# Side-chain preferences of a minibinder against Treponema Cas2

## The starting interface

The starting design was a 63-residue minibinder that lay across the β-strands of its target, the CRISPR-associated endoribonuclease Cas2 from Treponema. All structures and binding effects described here were computed, not measured.

Target sequence: MEKHWLIVYDIRDTKRLAKISKCVESYGWRVQKSVFESTASDETIGQLKSRLEKLMDIEEDFVLFFEVCERDFQKKQIFGKNIEKDDKITDEDFVIL

Starting binder sequence: QPFFGSQAFYETLYQVVRAARSEPPREKFRAIEASRAFQRLSPAEQALLRKIFEEVLEHKARQ

Folding the sequences together gives this model.
Amino acid sequence: MEKHWLIVYDIRDTKRLAKISKCVESYGWRVQKSVFESTASDETIGQLKSRLEKLMDIEEDFVLFFEVCERDFQKKQIFGKNIEKDDKITDEDFVIL
Amino acid sequence: QPFFGSQAFYETLYQVVRAARSEPPREKFRAIEASRAFQRLSPAEQALLRKIFEEVLEHKARQ
């Protein structure tokens, strides 16, 4: 099942940044300097994570994946239904590499 | 291509990640919270950025 993702990274080397940016571009679209959005399954995001782990320096670099639930993604059009408990942000919405 | 948030949110998000990864992280984050850009974000956007700051800070502490 496809989900909506926010991907943020902070890469400390210019050569790694270029490679990582190009890699992420094949999975989503840029919304800001080092911020992307993606519509992808957990399996597809897992593939991206594996590729990024090979490109990044674990000690210097940072990649954050945040899953935006479907209701939050559509939120600008839906009122009332967002007042229930399941609209809350939880620790399970974050994956940090 | 759908957008989750505003350009102001995305720019602030990047700054928040950088603050959490810098020293002193909480002082730098307080400066972001005091900024006009942050103050104009919705309460939901502000809450998310605070949560992201804490998550990044916790991750940093475990390294």

The binder's N-terminal loop ran beside target Trp29, Val31 and Glu37. Helix 1 covered target Leu6, Val8 and Phe62, with binder Arg18 and Arg21 forming salt bridges to target Asp10. Helix 4 rested against a largely hydrophobic surface that included target Leu64, Phe66, Phe94 and Ile96. Each mutant was made from, and compared with, the best design so far, called the template.

## The N-terminal loop and helix 1

The first mutant was Pro2→Asn/Phe3→Ile/Phe9→Tyr. Pro2 had contacted target Trp29 and Phe73, Phe3 had lain against target Val31, and Phe9 had only grazed target Leu6. Computed binding went down sharply. The mutant could not be placed on the target with confidence, and the loss could not be assigned to any one mutation.

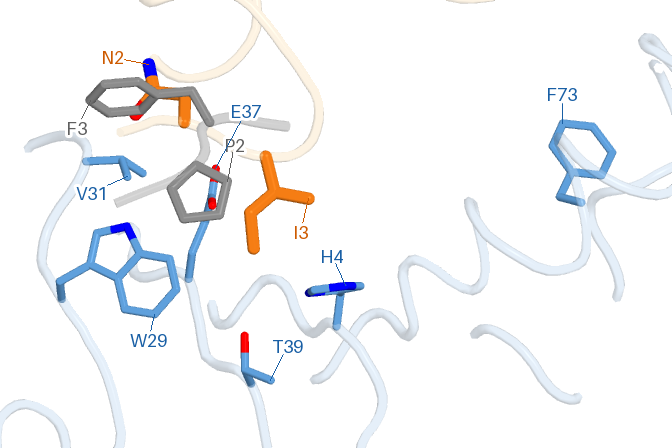
Pro2→Asn/Phe3→Ile near target Trp29, Val31 and Phe73, with old side chains gray, new ones orange and target residues blue. Dashes in these pictures mark polar contacts in a single prediction; some don't hold up in repeat predictions, and the text doesn't count them.

In Glu11→Ile/Tyr14→Ile/Arg21→Glu, the first two positions had touched target Gln32 and Ser34, respectively, while Arg21 had engaged target Asp10, Phe62 and the Glu60 backbone. The mutant ranked far lower. The binder shifted, both isoleucines met target Gln32, and Glu21 kept only target Phe62. Placing a negative charge near target Asp10 was a plausible cause, though it was not tested alone.

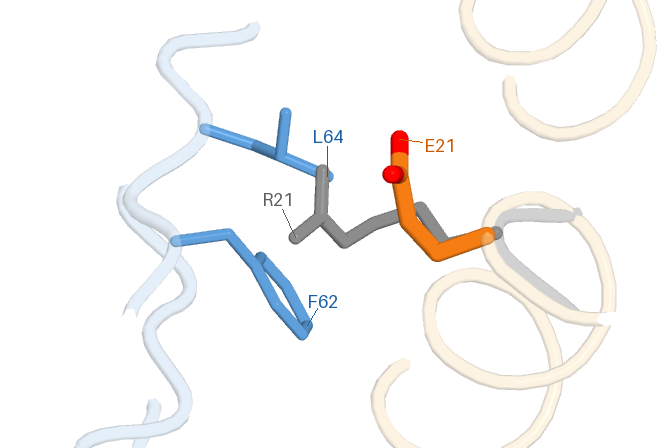
Arg21→Glu beside target Phe62 and Leu64, with the old binder overlaid on the new pose.

Pro2→Leu/Phe3→Tyr/Leu13→Pro changed the loop residues beside target Trp29 and Val31, along with a leucine that covered target Leu6 and Val8. Predicted binding was greatly reduced, and no reliable pose emerged. Proline lacks the backbone NH needed for helical hydrogen bonding and may have distorted helix 1, although the loop mutations could have contributed.

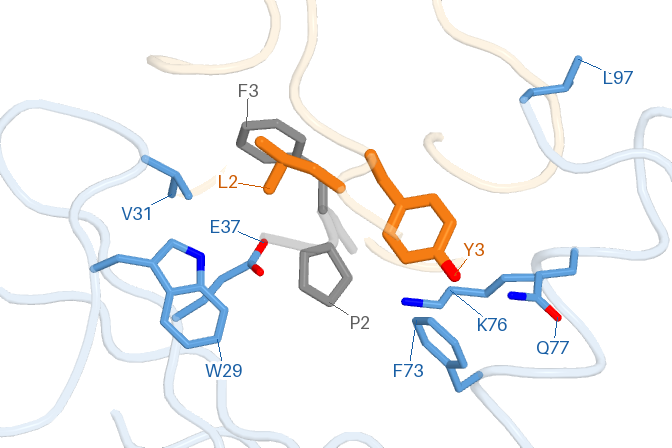
Pro2→Leu/Phe3→Tyr near target Trp29, Val31, Glu37 and Phe73.

## The edge of helix 4 and the surface around target Leu6

Glu45→Asn altered a helix 4 residue with no persistent target contact. The mutation was predicted to be harmful. Asn45 formed a hydrogen bond to target Lys76, but the salt bridge from binder Lys51 to target Asp91 disappeared, suggesting that the new bond did not repay the loss.

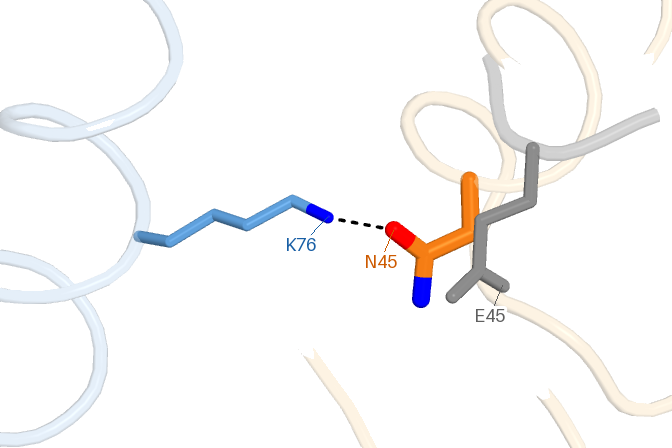
Glu45→Asn beside target Lys76.

Tyr10→Trp replaced a ring that sat among target Leu6, Val31, Gln32 and Val35 and hydrogen-bonded to target Glu37. Computed binding fell steeply, and the binder's placement became uncertain. Tryptophan is larger and has no hydroxyl, so it probably matched neither the shape nor the polar partner of this site.

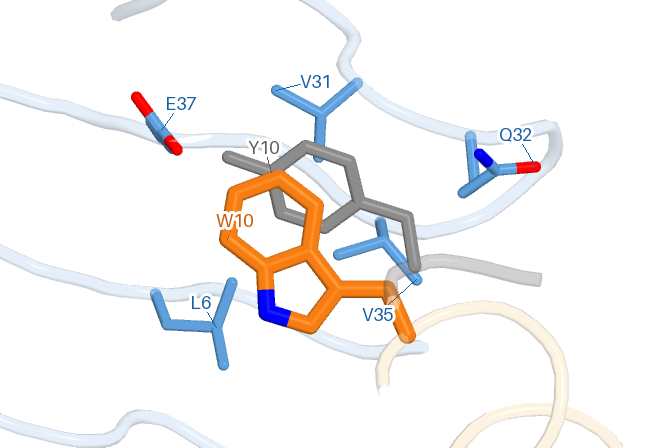
Tyr10→Trp among target Leu6, Val31, Gln32, Val35 and Glu37.

Phe9→Trp enlarged the neighboring residue, which had only brushed target Leu6. This mutant ranked far below the template. Trp9 made fuller contact with that leucine, but the binder moved, loosening Arg21 from target Asp10 and Leu48 from target Phe66. The added bulk appeared to unseat both helices.

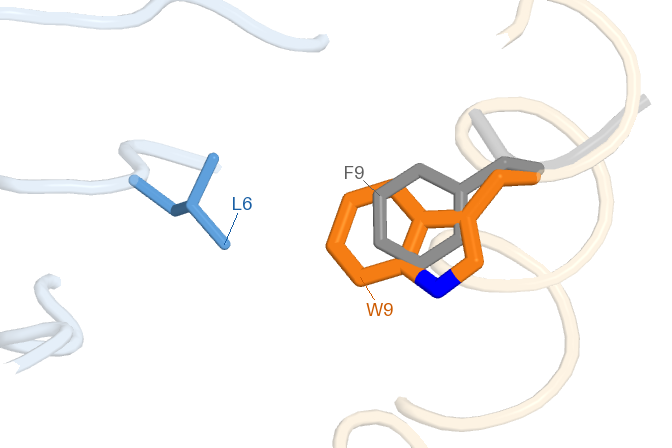
Phe9→Trp beside target Leu6, with the old binder overlaid on the new pose.

Phe3→Met/Leu13→Ile/His59→Phe changed residues that had touched, in turn, target Val31, the Leu6 and Val8 pair, and Ile96. Predicted binding was reduced. Met3 and Ile13 kept those partners, but Phe59 had no steady contact, and in the shifted pose binder Arg18 lost its salt bridge to target Asp10. The β-branched isoleucine may have reseated helix 1, but its effect was not isolated.

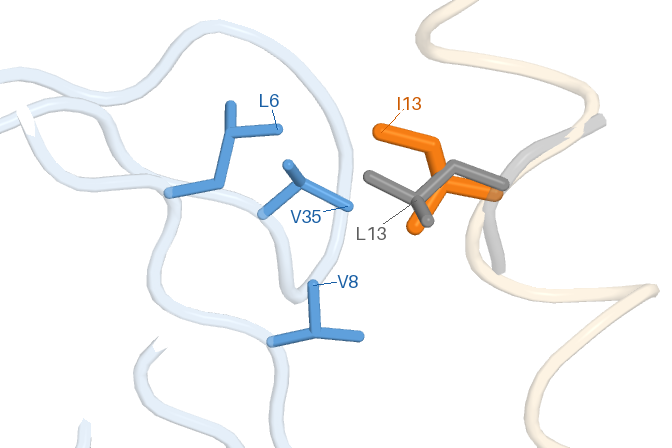
Leu13→Ile near target Leu6, Val8 and Val35, with the old binder overlaid on the new pose.

## The target-facing sides of helices 4 and 1

Leu48→Phe, still made on the starting design, changed a helix 4 residue lying against target Phe66, Ile89 and Phe94. Computed binding went up, and this mutant became the template. The ring kept target Phe66 and Phe94 and reached target Leu6 and Ile78, while the binder's loop rearranged its contacts. The larger aromatic side chain probably filled this hydrophobic site more completely.

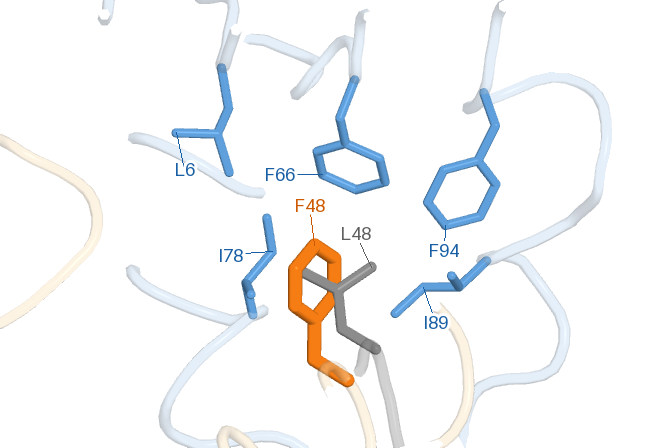
Leu48→Phe among target Leu6, Phe66, Ile78, Ile89 and Phe94.

In Gln1→Ser/Leu13→Glu/Lys51→Arg, Gln1 had made only glancing contacts, Leu13 had covered target Leu6 and Val8, and Lys51 had paired with target Asp91 while touching target Phe94. The combination was predicted to be very harmful. No dependable pose was found. Burying a carboxylate at position 13 was the likeliest cause, although the other mutations were not tested separately.

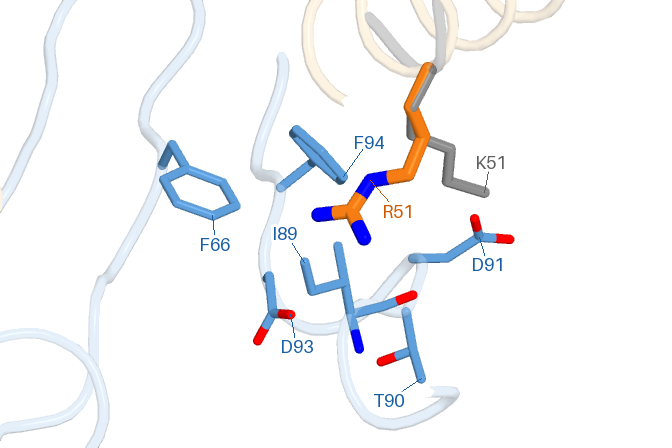
Lys51→Arg near target Asp91 and Phe94, with the mutant overlaid on the earlier design's pose.

Gln1→Pro/Tyr14→Val/Glu55→Ile followed. Gln1 had skimmed target Trp29 and Glu37, Tyr14 had rested on target Lys33 and Ser34, and Glu55 had touched target Phe94 close to the like-charged target Asp91. Predicted binding was improved, and all three mutations joined Phe48 in the template. Pro1 and Val14 made only light contacts, Ile55 retained target Phe94, and binder Tyr10 and Leu13 gained contact with target Val35. Relief of charge repulsion at position 55 or closer seating of helix 1 could have explained the gain.

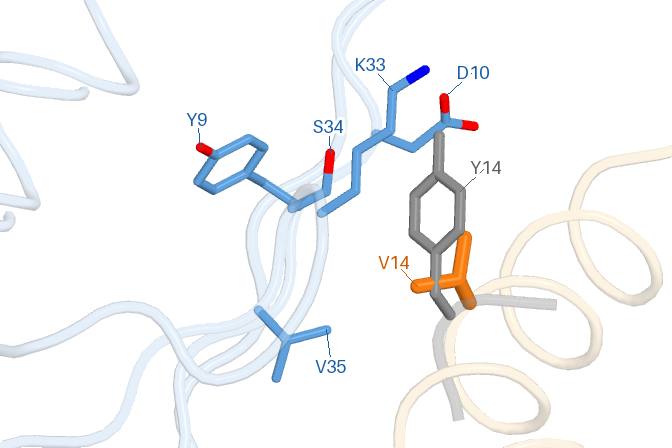
Tyr14→Val near target Lys33, Ser34 and Val35.

## The loop beside target Glu37 and the middle of helix 1

Phe3→His changed a ring that now touched target His4, Trp29, Glu37 and Phe73, with a backbone hydrogen bond to that glutamate. Predicted binding was essentially unchanged, and the template was kept. His3 made only faint contacts, while binder Glu45 reached target Phe79. The phenyl ring's contacts therefore seemed dispensable or readily offset.

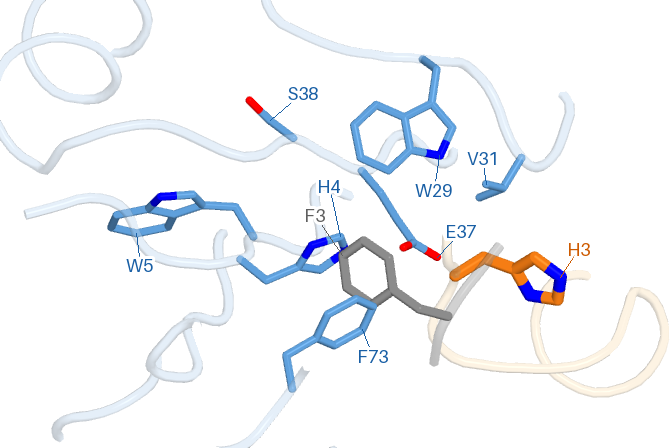
Phe3→His near target His4, Trp29, Glu37 and Phe73.

Leu13→Trp enlarged the residue lying over target Leu6, Val8 and Val35. Computed binding dropped markedly. Trp13 reached target Phe66, but binder Tyr10 lost its hydrogen bond to target Glu37, binder Val17 left target Val8, and binder Phe48 left target Leu6. The indole probably acted as a wedge, lifting its neighbors off the strands.

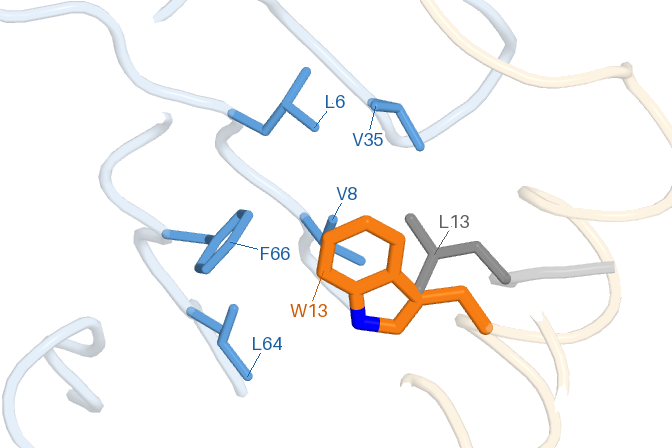
Leu13→Trp among target Leu6, Val8, Val35 and Phe66.

Pro2→Gly/Phe3→Trp/Phe48→Leu altered the proline beside target Val31, the loop ring beside target Glu37 and Phe73, and the helix 4 ring spanning target Leu6 and Phe94. The mutant ranked about level with the template and was not adopted. Trp3 spread onto target Trp5, Ser38 and Val68, Gly2 made little contact, and Leu48 held only target Phe66 and Ile89. Since leucine had ranked below phenylalanine at position 48, the loop mutations may have compensated for its return.

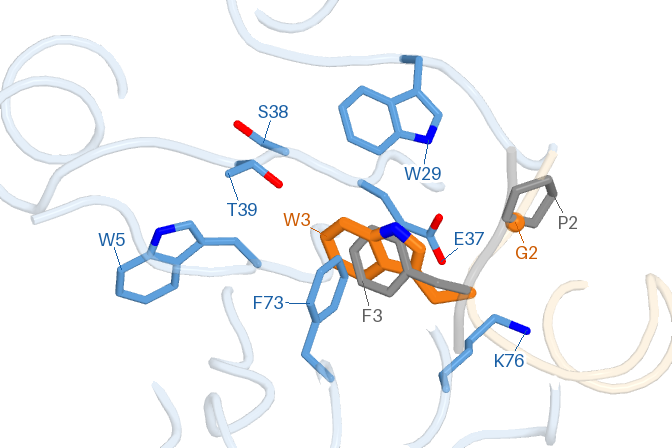
Pro2→Gly/Phe3→Trp near target Trp5, Glu37, Ser38 and Phe73.

## The surfaces around target Phe62 and Phe94

Phe3→Ala/Glu11→Gln/Arg21→Leu removed the loop ring beside target Phe73, the acid touching target Gln32, and the arginine bonded to target Asp10 and Glu60. Predicted binding was strongly reduced. The pose shifted, with Ala3 scarcely reaching target Glu37, Gln11 staying on target Gln32, and Leu21 keeping only target Phe62. As with glutamate at position 21, loss of the arginine's polar bonds was a likely contributor.

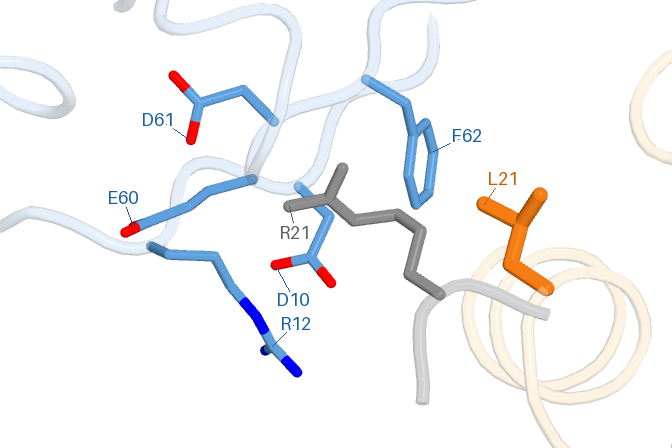
Arg21→Leu near target Asp10, Arg12, Glu60 and Phe62.

His59→Leu replaced a helix 4 residue that leaned on target Ile96. It ranked far lower. Leu59 kept that contact, yet packing was lost between binder Leu13 and target Val35, binder Arg21 and target Asp10, and binder Lys51 and target Phe94. The local contacts did not explain so large an effect.

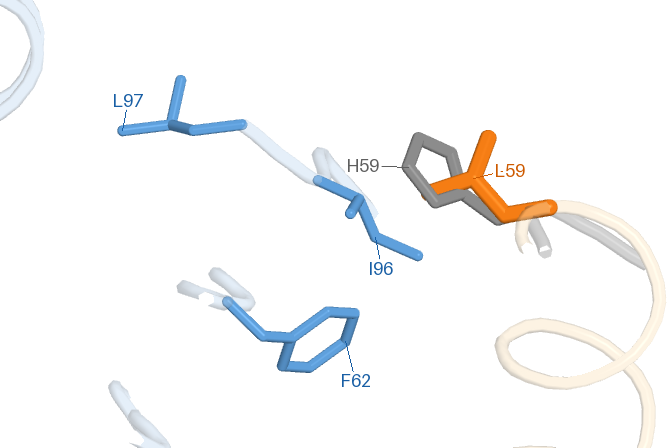
His59→Leu beside target Phe62, Ile96 and Leu97.

In Arg21→Ala/Ala44→Ile/Val56→Phe, Arg21 had bridged to target Asp10, Ala44 had lightly touched target Phe79, Gly80 and Ile83, and Val56 had contacted target Phe62. Computed binding went down substantially. Ile44 settled against target Phe79 and Gly80, and Phe56 added target Ile96, but Ala21 retained only target Phe62 and binder Ile52 left target Leu64. The missing salt bridge, crowding along helix 4, or both may have outweighed the added hydrophobic contact.

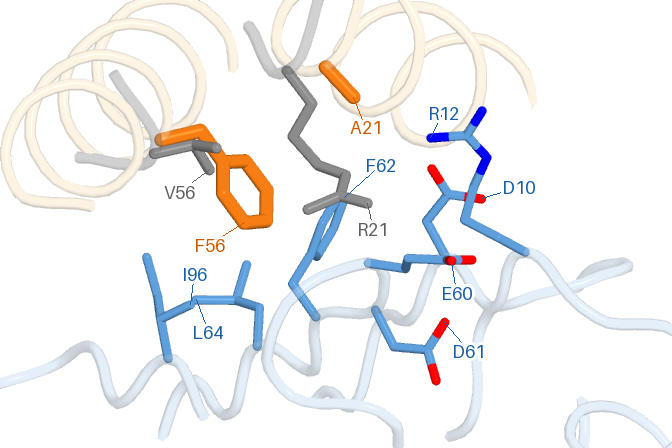
Arg21→Ala/Val56→Phe near target Asp10, Phe62, Leu64 and Ile96.

Glu11→Leu/Ala47→Tyr/Phe48→Gln changed the residue beside target Gln32, an alanine with no steady partner, and the ring among target Leu6, Phe66, Ile89 and Phe94. Together they were predicted to be highly harmful. Leu11 stayed on target Gln32, Tyr47 found no lasting contact, and Gln48 only grazed target Ile89. The binder shifted and its Lys51 salt bridge broke. A polar amide was probably a poor match for the hydrophobic site at position 48.

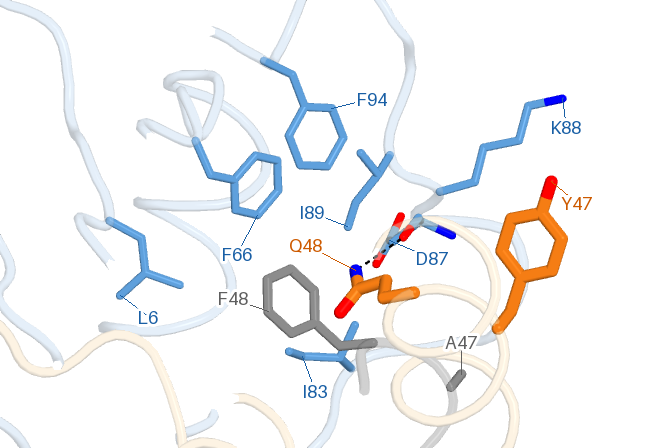
Ala47→Tyr/Phe48→Gln near target Leu6, Phe66, Ile89 and Phe94.

Glu11→Asp/Ile55→Val/His59→Phe replaced residues touching target Gln32, Phe94 and Ile96, respectively. The set was predicted to be harmless, with no clear gain, and the template was retained. Asp11 hydrogen-bonded to target Gln32, and Val55 and Phe59 kept their predecessors' partners. Each mutation preserved a basic feature (an acid, a branched hydrophobe, a flat ring), which may explain the tolerance.

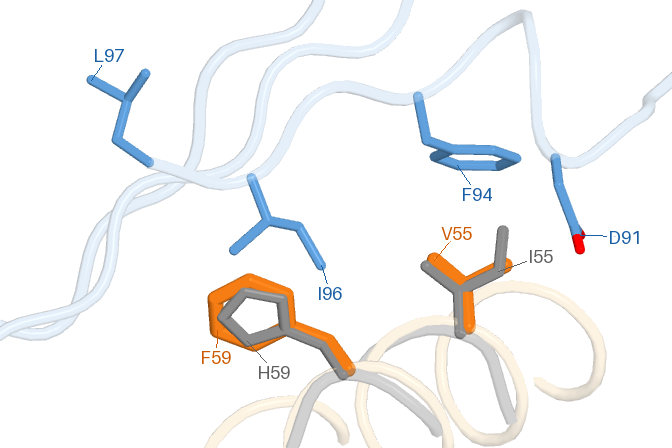
Ile55→Val/His59→Phe near target Asp91, Phe94 and Ile96.

## The final interface

The best design carried Gln1→Pro/Tyr14→Val/Leu48→Phe/Glu55→Ile. It ranked far higher than the starting design, and its interface was predicted with confidence.

Final binder sequence: PPFFGSQAFYETLVQVVRAARSEPPREKFRAIEASRAFQRLSPAEQAFLRKIFEIVLEHKARQ

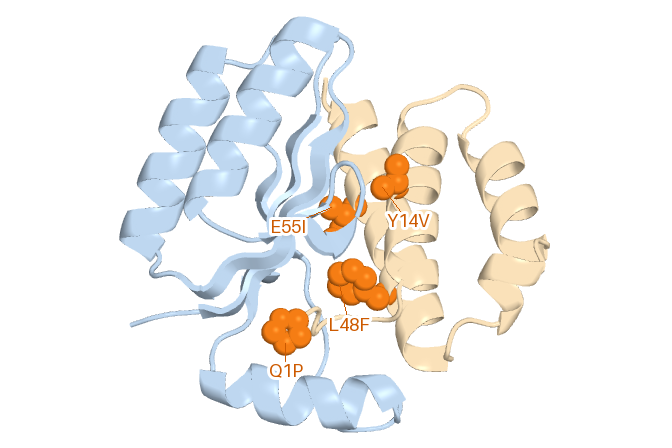
The final complex, with the target pale blue, the binder pale orange and side chains that differ from the start shown as orange spheres.

The predictions favored a closely fitted hydrophobic center bordered by polar anchors. On binder helix 1, this meant Tyr10 bonded to target Glu37, Leu13 and Val17 over target Val8, and Arg18 and Arg21 paired with target Asp10. Every mutant lacking Arg21 ranked far lower, although each carried other mutations.

On helix 4, they favored phenylalanine at position 48, between target Leu6, Phe66 and Phe94. The best design also kept the Lys51 salt bridge to target Asp91 and aliphatic residues at positions 52 and 56. An uncharged, branched residue at 55 and a smaller one at 14 were favored as part of a combined change. Binder position 3 accepted other rings, and position 59 accepted phenylalanine in one combination but not leucine alone.

The predictions argued against tryptophan at binder positions 9, 10 and 13 and, from combined mutants only, against proline or an acid at 13 and a polar residue at 48. Added contacts were generally not favored when they displaced those already holding the helices against the target.